Side-chain swaps in a minibinder for a flagellar protein

The target was a flagellar protein from Bacillaceae, possibly a single domain of it.

Target sequence: MAELANCEQCGNVFVRTIRDICESCYKEEEKMFEKVYTFIRKKQNRSASLHEVHEATGVPEKVIIRFIKEGRLRTAQFPNLVYSCQSCGAPISSGNLCKNCVETIKNDLEIAEKEAERQEVRQATYFKNQMNDY

Starting binder: GDEEMDAFFDRLNQYYKNGEHDEMFRYAMDFLNQATPEQLADFAFIAEVDEERLGPIYRAFFQ

Structure prediction before any mutation:
């Protein structure tokens, strides 16, 4: 049975089958991807910055960043094709966070897990001591 | 040159868009088997960029 939904890109009502965006928005996104890909594929453009790719292709920087974050374009070998870490603003070429910010979050989570485990032990010890009042 | 490699990548994209993956693979392998070292380096560079579409070809040829 066909399912009506609102396109997550343009908001128009469409019959959803396999995507959360309508056919028109999907085709536009695929055109933008191919423009970026064809531009950066050329040897003379392999030092391009994010702004330079935007200027040359007309594709918004946010869309270029999305292609990189989604892994559709892997740009590690492009020295100048970087965007900002979501936490600290450092230049990155993949994901949402730089290595330092990822490490900080992992350490904070490990500390929080150890604190939660200690509190569970304290609660269990406290409860046990209440039951064994001698 | 650059024109030959651009035509090669364009042909690969055409096969991919048409769902002709066996044809794409065979065409790519035939081209790469006759490619110069510079062309192989260029392919390897782009195969890392577009790992999703070209990664399987890269692994088959270089591994």
């Amino acid at each position: 049975m066909a399912e009506l939904a609102n396109c997550e890109q343009c908001g128009n009502v469409f019959v959803r089958t396999i995507r959360d965006i309508c056919e028109s928005c999907y085709k536009e996104e695929e055109k933008m991807f191919e423009k970026v890909y064809t531009f950066i594929r050329k040897k003379q453009n392999r030092s391009a910055s994010l702004h330079e790719v935007h200027e040359a292709t007309g594709v918004p920087e946010k869309v270029i960043i999305r292609f990189i974050k989604e892994g559709r374009l892997r740009t590690a070998q492009f020295p100048n094709l970087v965007y900002s870490c979501q936490s600290c603003g450092a230049p990155i070429s993949s994901g949402n966070l730089c290595k330092n910010c990822v490490e900080t979050i992992k350490n904070d989570l490990e500390i929080a897990e150890k604190e939660a485990e200690r509190q569970e032990v304290r609660q269990a010890t406290y409860f046990k001591n209440q039951m064994n009042d001698y | 040159g650059d024109e030959e490699m651009d035509a090669f990548f364009d042909r690969l994209n055409q096969y991919y868009k048409n769902g002709e993956h066996d044809e794409m693979f065979r065409y790519a392998m035939d081209f790469l088997n006759q490619a110069t070292p510079e062309q192989l380096a260029d392919f390897a560079f782009i195969a890392e960029v577009d790992e999703e579409r070209l990664g399987p070809i890269y692994r088959a040829f270089f591994q």

Nothing was measured in a laboratory: every structure and outcome here is a computed prediction.

With D2->N and D6->Y, both in the binder's first helix, the predicted complex seemed far more loosely bound. D2 had formed a salt bridge with target K43, and D6 with target R41 and K42. The candidate could not be placed reliably, perhaps because two negative charges had been withdrawn from this basic patch. The starting binder remained the working design.

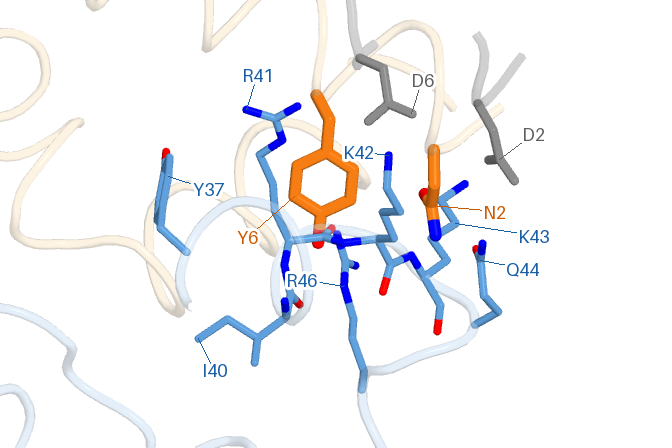
D2->N and D6->Y are overlaid on the earlier pose near target R41, K42 and K43, with old side chains gray, new ones orange and target residues blue. Here and below, any dashes link polar atoms that lie close in one sampled model; a bond that most other predictions lack is treated as absent in the text.

The predicted effect of E48->K, in helix 3, was strongly negative. The glutamate had lain against target Q77 and hydrogen-bonded to it, whereas lysine left the binder's position uncertain. Lysine cannot accept a hydrogen bond, and its charge may also have been unwelcome near target R74.

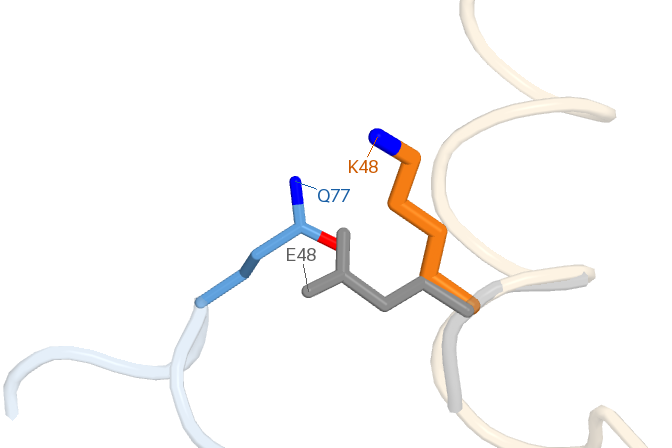
E48->K is shown beside target Q77.

The E38->Y candidate, also altered in helix 3, was expected to lose affinity. Tyrosine replaced a salt bridge to target K43 with a hydrogen bond and packing against the same lysine, while binder D2 lost its own bridge to K43. A neutral ring was apparently a poor exchange for charge pairing, and E38 stayed.

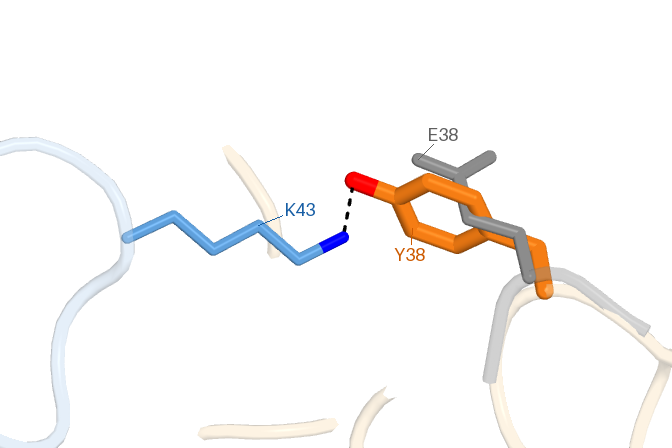
E38->Y is shown with target K43.

In the model, N13->D in helix 1 appeared to leave the binder better at binding. Asparagine had hydrogen-bonded to target E34; aspartate instead formed a salt bridge with target R41, a plausible source of the gain. Elsewhere, binder V49 gained packing against target Y37 and L73, and binder D50 against target F33, although binder D6 lost its bridges in this structure. The candidate became the working design.

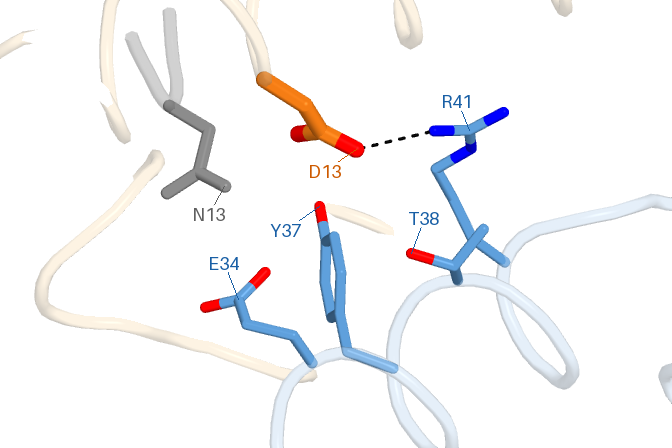
N13->D is shown among target E34, Y37, T38 and R41.

With K17->N in helix 1 and R53->M in helix 4, the modelled complex seemed much less tightly bound. K17 had only grazed target E34, but R53 had formed a salt bridge with it and rested against target Y37. No dependable binding arrangement emerged. Methionine cannot pair with a carboxylate, which made R53->M the likelier cause, though the swaps were not separated.

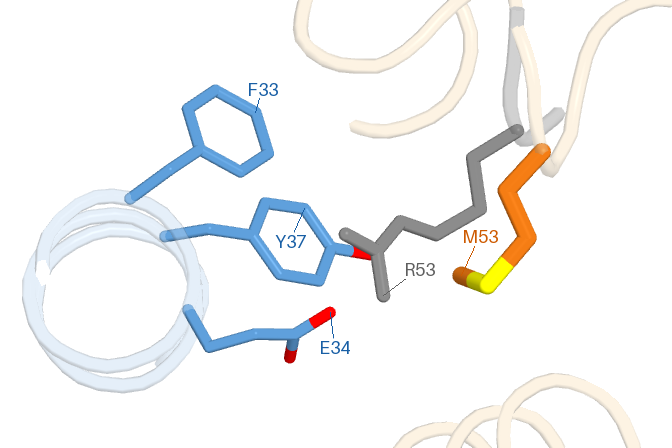
R53->M is shown near target F33, E34 and Y37.

The computed effect of K17->L together with F25->E, in helix 2, was positive. Leucine packed against target E34, which lysine had hardly reached, perhaps by covering the nonpolar stem of the glutamate. Position 25 had no lasting target contact before or after, and binder E48 recovered its hydrogen bond to target Q77. Neither swap could be credited alone, and both were carried forward.

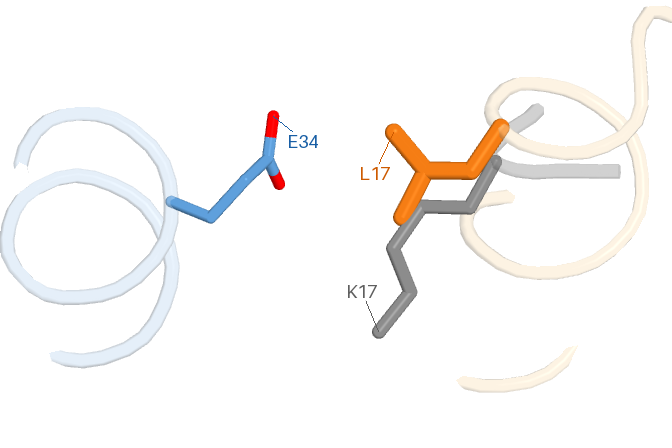
K17->L is shown next to target E34.

The candidate combining L17->Y, D42->Y in helix 3 and R53->M was predicted to lose much of its affinity, and its placement was unreliable. L17 and R53 had both engaged target E34, while D42 had bridged to target K43 and R46. Removing charged partners from two parts of the interface may have cost more than aromatic rings could repay.

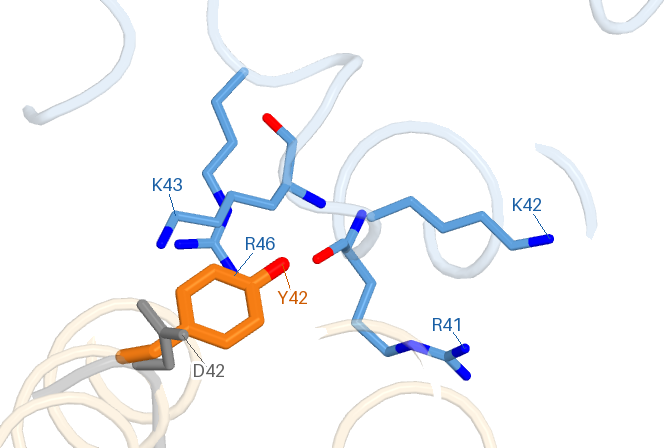
D42->Y is overlaid on the earlier pose near target K43 and R46.

In the model, F45->Y in helix 3, with R53->F and L54->Y in helix 4, left the binder far worse at binding. F45 had nestled against target R46, Q77 and F78, R53 had paired with target E34, and L54 had only brushed target Y37. With no trustworthy pose, a poorly accommodated hydroxyl at 45, the missing charge at 53 and crowding at 54 all remained possible causes.

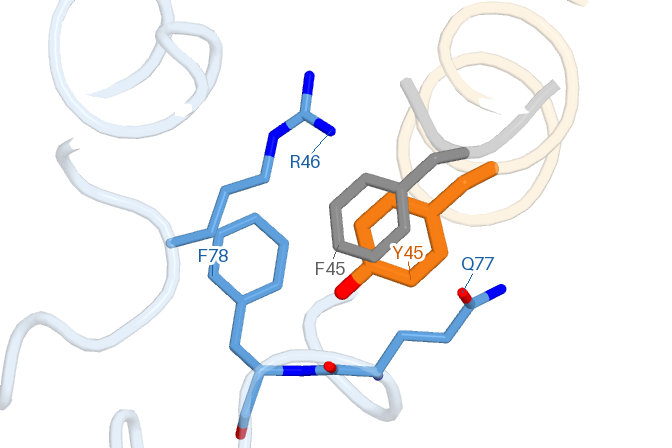
F45->Y is overlaid on the earlier pose beside target R46, Q77 and F78.

With V49->A in helix 3 and R53->D, the predicted complex seemed far looser. V49 had packed against target F78 and shared a backbone-to-backbone hydrogen bond with target R74. The candidate found no convincing position on the target. Alanine offered less surface for packing, while aspartate at 53 would have faced target E34 with a like charge.

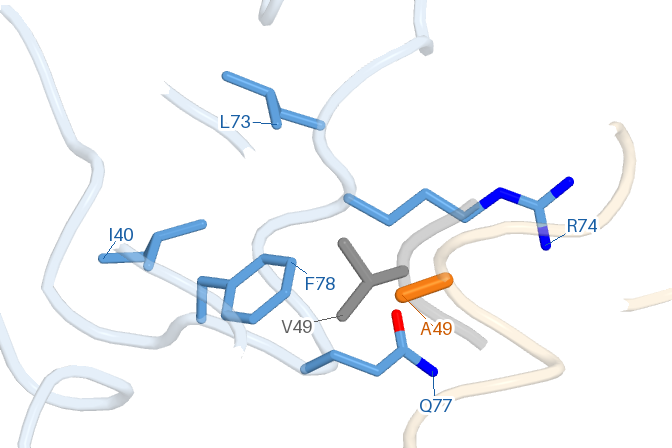
V49->A is shown among target L73, R74 and F78.

The predicted effect of Q14->E in helix 1, Q34->N in helix 2 and D50->N, in the loop after helix 3, was positive. Binder positions 14 and 34 made no sustained target contact in either form. D50 had packed against target F33 and Y37, whereas asparagine packed against Y37 alone, and binder R53 lost its packing on Y37. A neutral amide may suit aromatic surroundings better than a carboxylate, but the contacts did not explain the gain. All three swaps entered the working design.

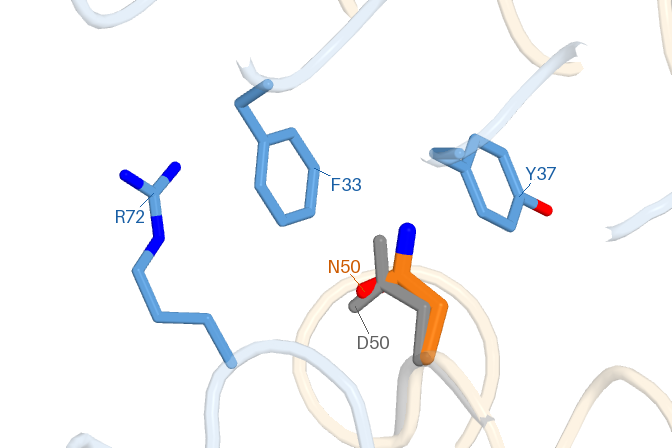
D50->N is shown near target F33, Y37 and R72.

The candidate with V49->A alone was expected to keep about the affinity of the working design. Alanine still touched target F78 and preserved the hydrogen bond to target R74, which needs only backbone atoms, although some neighbouring contacts shifted. This pointed to R53->D as the main problem in the earlier pair, allowing for the somewhat different background. Valine was retained.

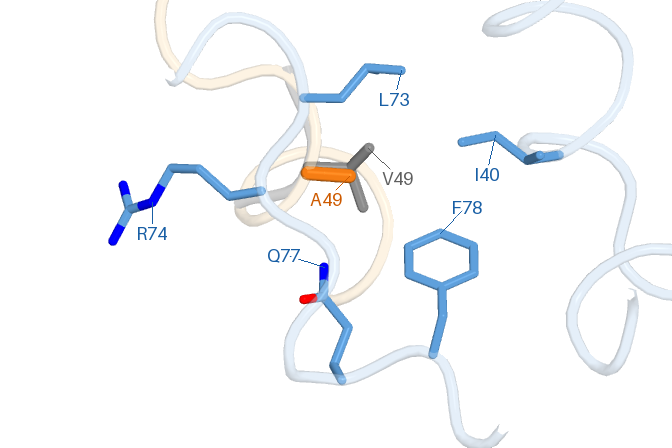
V49->A is shown with target R74, Q77 and F78.

In the model, D6->Y and F9->Y in helix 1, together with R53->D, made the binder much worse at binding. D6 had paired with the charge of target R41 while F9 lay against that arginine, and R53 had bridged to target E34. The pose became uncertain, plausibly because both salt bridges were removed, so little could be concluded about tyrosine at 9.

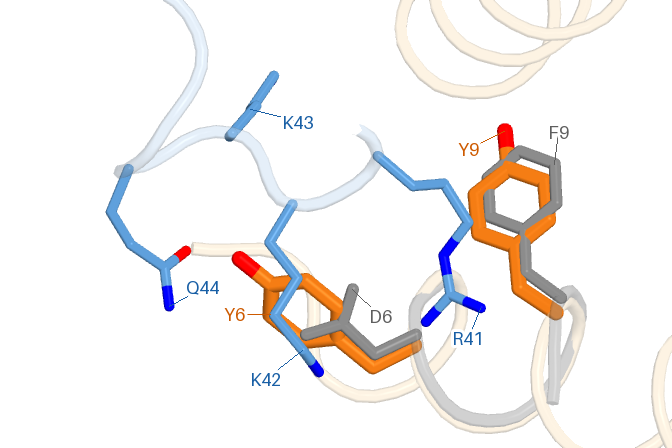
D6->Y and F9->Y are overlaid on the earlier pose near target R41, K42 and K43.

With D2->N and D10->M in helix 1 and I46->K in helix 3, the computed complex seemed far more weakly held. The aspartates had bridged to target K43 and R41 respectively, and I46 had packed among target Y37, R41 and R46. No reliable arrangement was found. The swaps removed two acids and introduced a positive charge where two arginines lay, and any of these changes could have contributed.

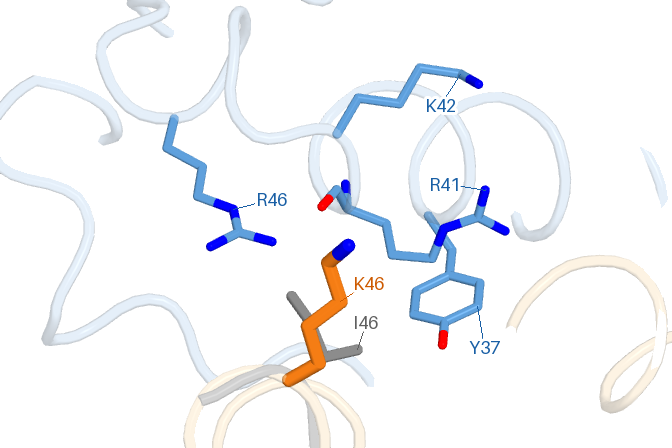
I46->K is overlaid on the earlier pose among target Y37, R41 and R46.

The modelled effect of V49->Y with R53->Y was strongly negative, and the binder's placement was doubtful. A large ring at 49 may have crowded target F78 and disturbed the backbone bond to target R74, where valine and alanine had both fitted. Loss of the bridge from binder R53 to target E34 offered an equally plausible explanation.

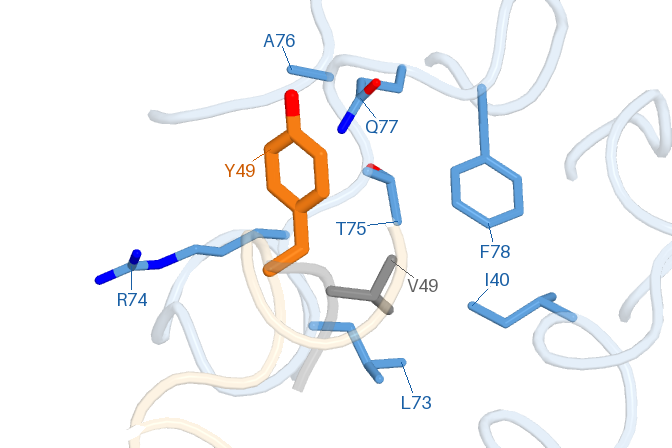
V49->Y is overlaid on the earlier pose near target L73, R74 and F78.

The E52->A candidate, altered in helix 4, was predicted to keep roughly the same affinity. Neither glutamate nor alanine held a steady contact with the target, so this acid apparently contributed little. The working design was unchanged.

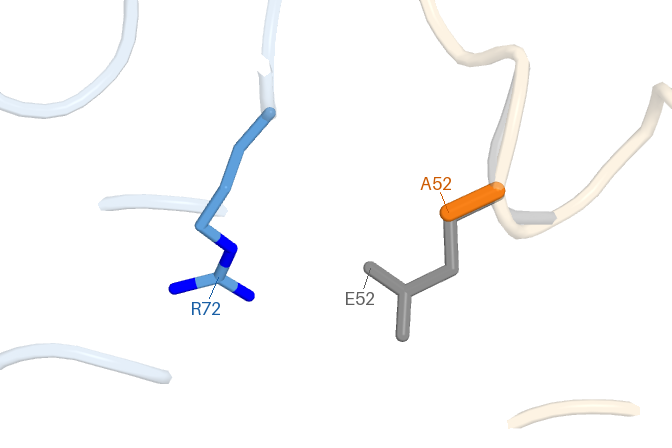
E52->A is shown with target R72.

In the model, N50->F in the loop appeared to leave the binder far worse at binding. Asparagine had packed only against target Y37, whereas phenylalanine reached target F33, Y37, I40 and L73. However, binder I46 lost its packing on Y37 and binder D2 its bridge to target K43, while binder D13 shifted toward Y37. The ring may have filled its hydrophobic site at the expense of the wider fit, and it was not kept.

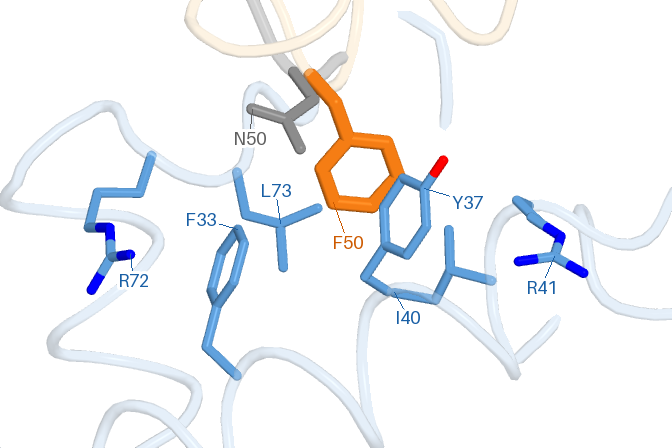
N50->F is shown among target F33, Y37, I40 and L73.

With E48->R, plus E51->D and R53->E in helix 4, the predicted complex seemed much more loosely bound. Arginine at 48 lost the hydrogen bond to target Q77, and the shorter acid at 51 scarcely reached target R74, against which glutamate had packed. At 53, attraction to target E34 gave way to like charges in close proximity. Binder D6 and D13 also lost their bridges to target R41, suggesting a disturbance across the interface.

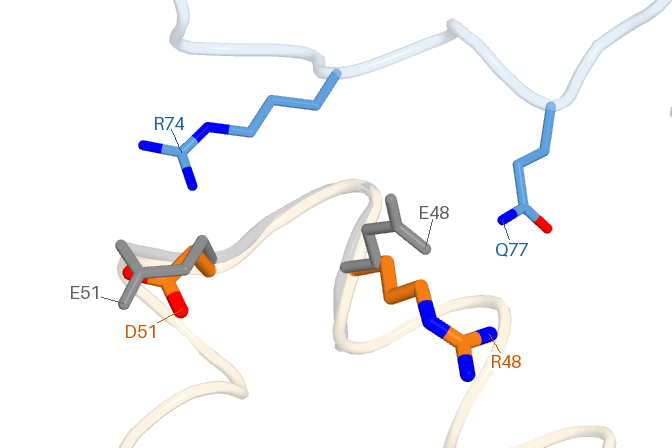
E48->R and E51->D are shown beside target R74 and Q77.

The computed effect of E48->Q with R53->K was strongly negative. Lysine maintained the salt bridge to target E34, but glutamine made only glancing contact with target R74 and Q77, without the former hydrogen bond. Binder L17 also lost its packing on E34. The result suggested a need for the carboxylate at 48, for arginine's particular shape at 53, or for both.

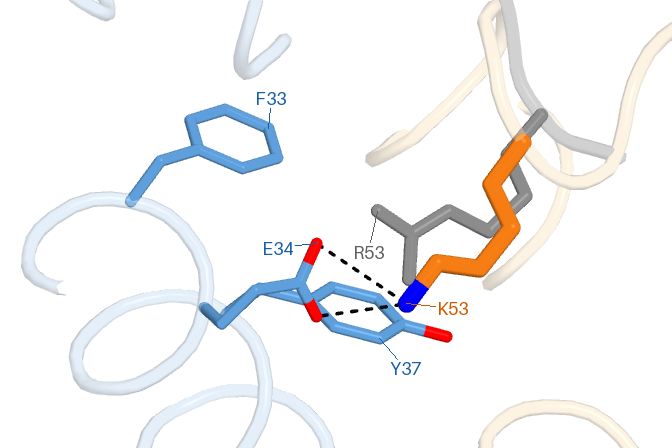
R53->K is shown near target F33, E34 and Y37.

The candidate carrying D6->S, N50->S and L54->Q was expected to lose a great deal of affinity. Serine at 6 barely reached target R41, giving up a salt bridge, while serine at 50 still packed against target Y37. Glutamine at 54 gained a hydrogen bond to Y37 and binder E52 a bridge to target R72, but binder E51 lost its packing on target R74. The new polar contacts apparently failed to compensate, though no single swap could be blamed.

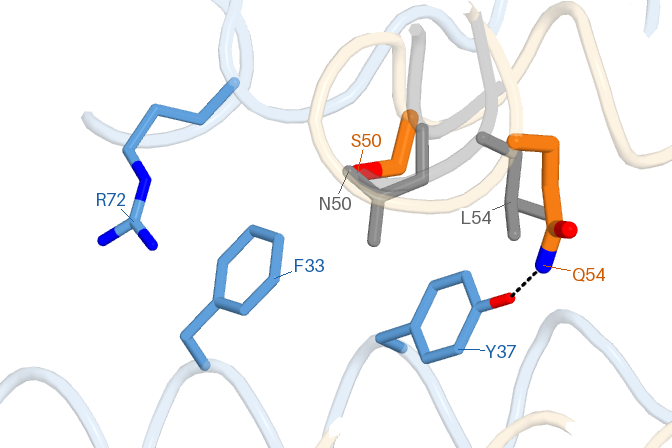
N50->S and L54->Q are shown near target F33, Y37 and R72.

The best design overall carried N13->D, Q14->E, K17->L, F25->E, Q34->N and D50->N. It was predicted to bind far better than the starting binder, with a confidently modelled interface.

Final binder: GDEEMDAFFDRLDEYYLNGEHDEMERYAMDFLNNATPEQLADFAFIAEVNEERLGPIYRAFFQ

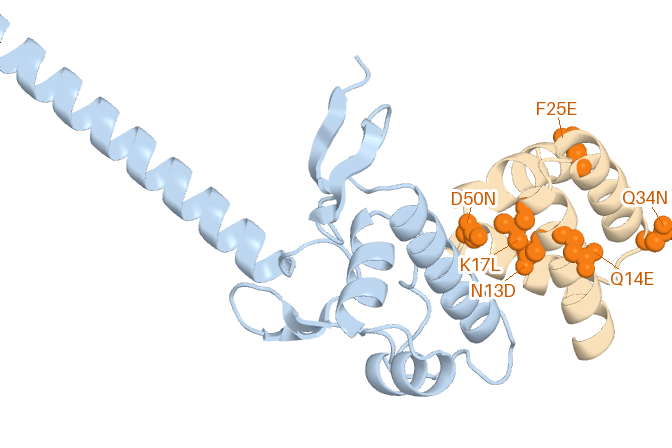
The whole final complex is shown with the target pale blue, the binder pale orange and side chains that differ from the start as orange spheres.

The predictions favored an acidic binder face against the target's basic patch: D6, D10 and D13 for target R41, D2 for target K43 and D42 for target R46. Binder D13 was favored even though it lay near the like charge of target E34, and glutamate was preferred to tyrosine at binder position 38. Among these charges, binder F9, F45 and I46 supplied nonpolar packing against the target's arginines, Y37 and F78.

Target E34 was best served by binder R53, with L17 packed alongside. Every candidate that replaced R53 fared far worse, although each also carried other swaps. The predictions further favored glutamate at binder position 48 for target Q77, a small residue at 49 with its backbone bonded to target R74, and a compact asparagine at 50 against target Y37. Binder E51 packed against R74, while E52 appeared dispensable. The changes to avoid were removing acids from the basic patch, putting a positive charge at 48 or a negative one at 53, and placing a bulky ring at 50, even when it added contacts.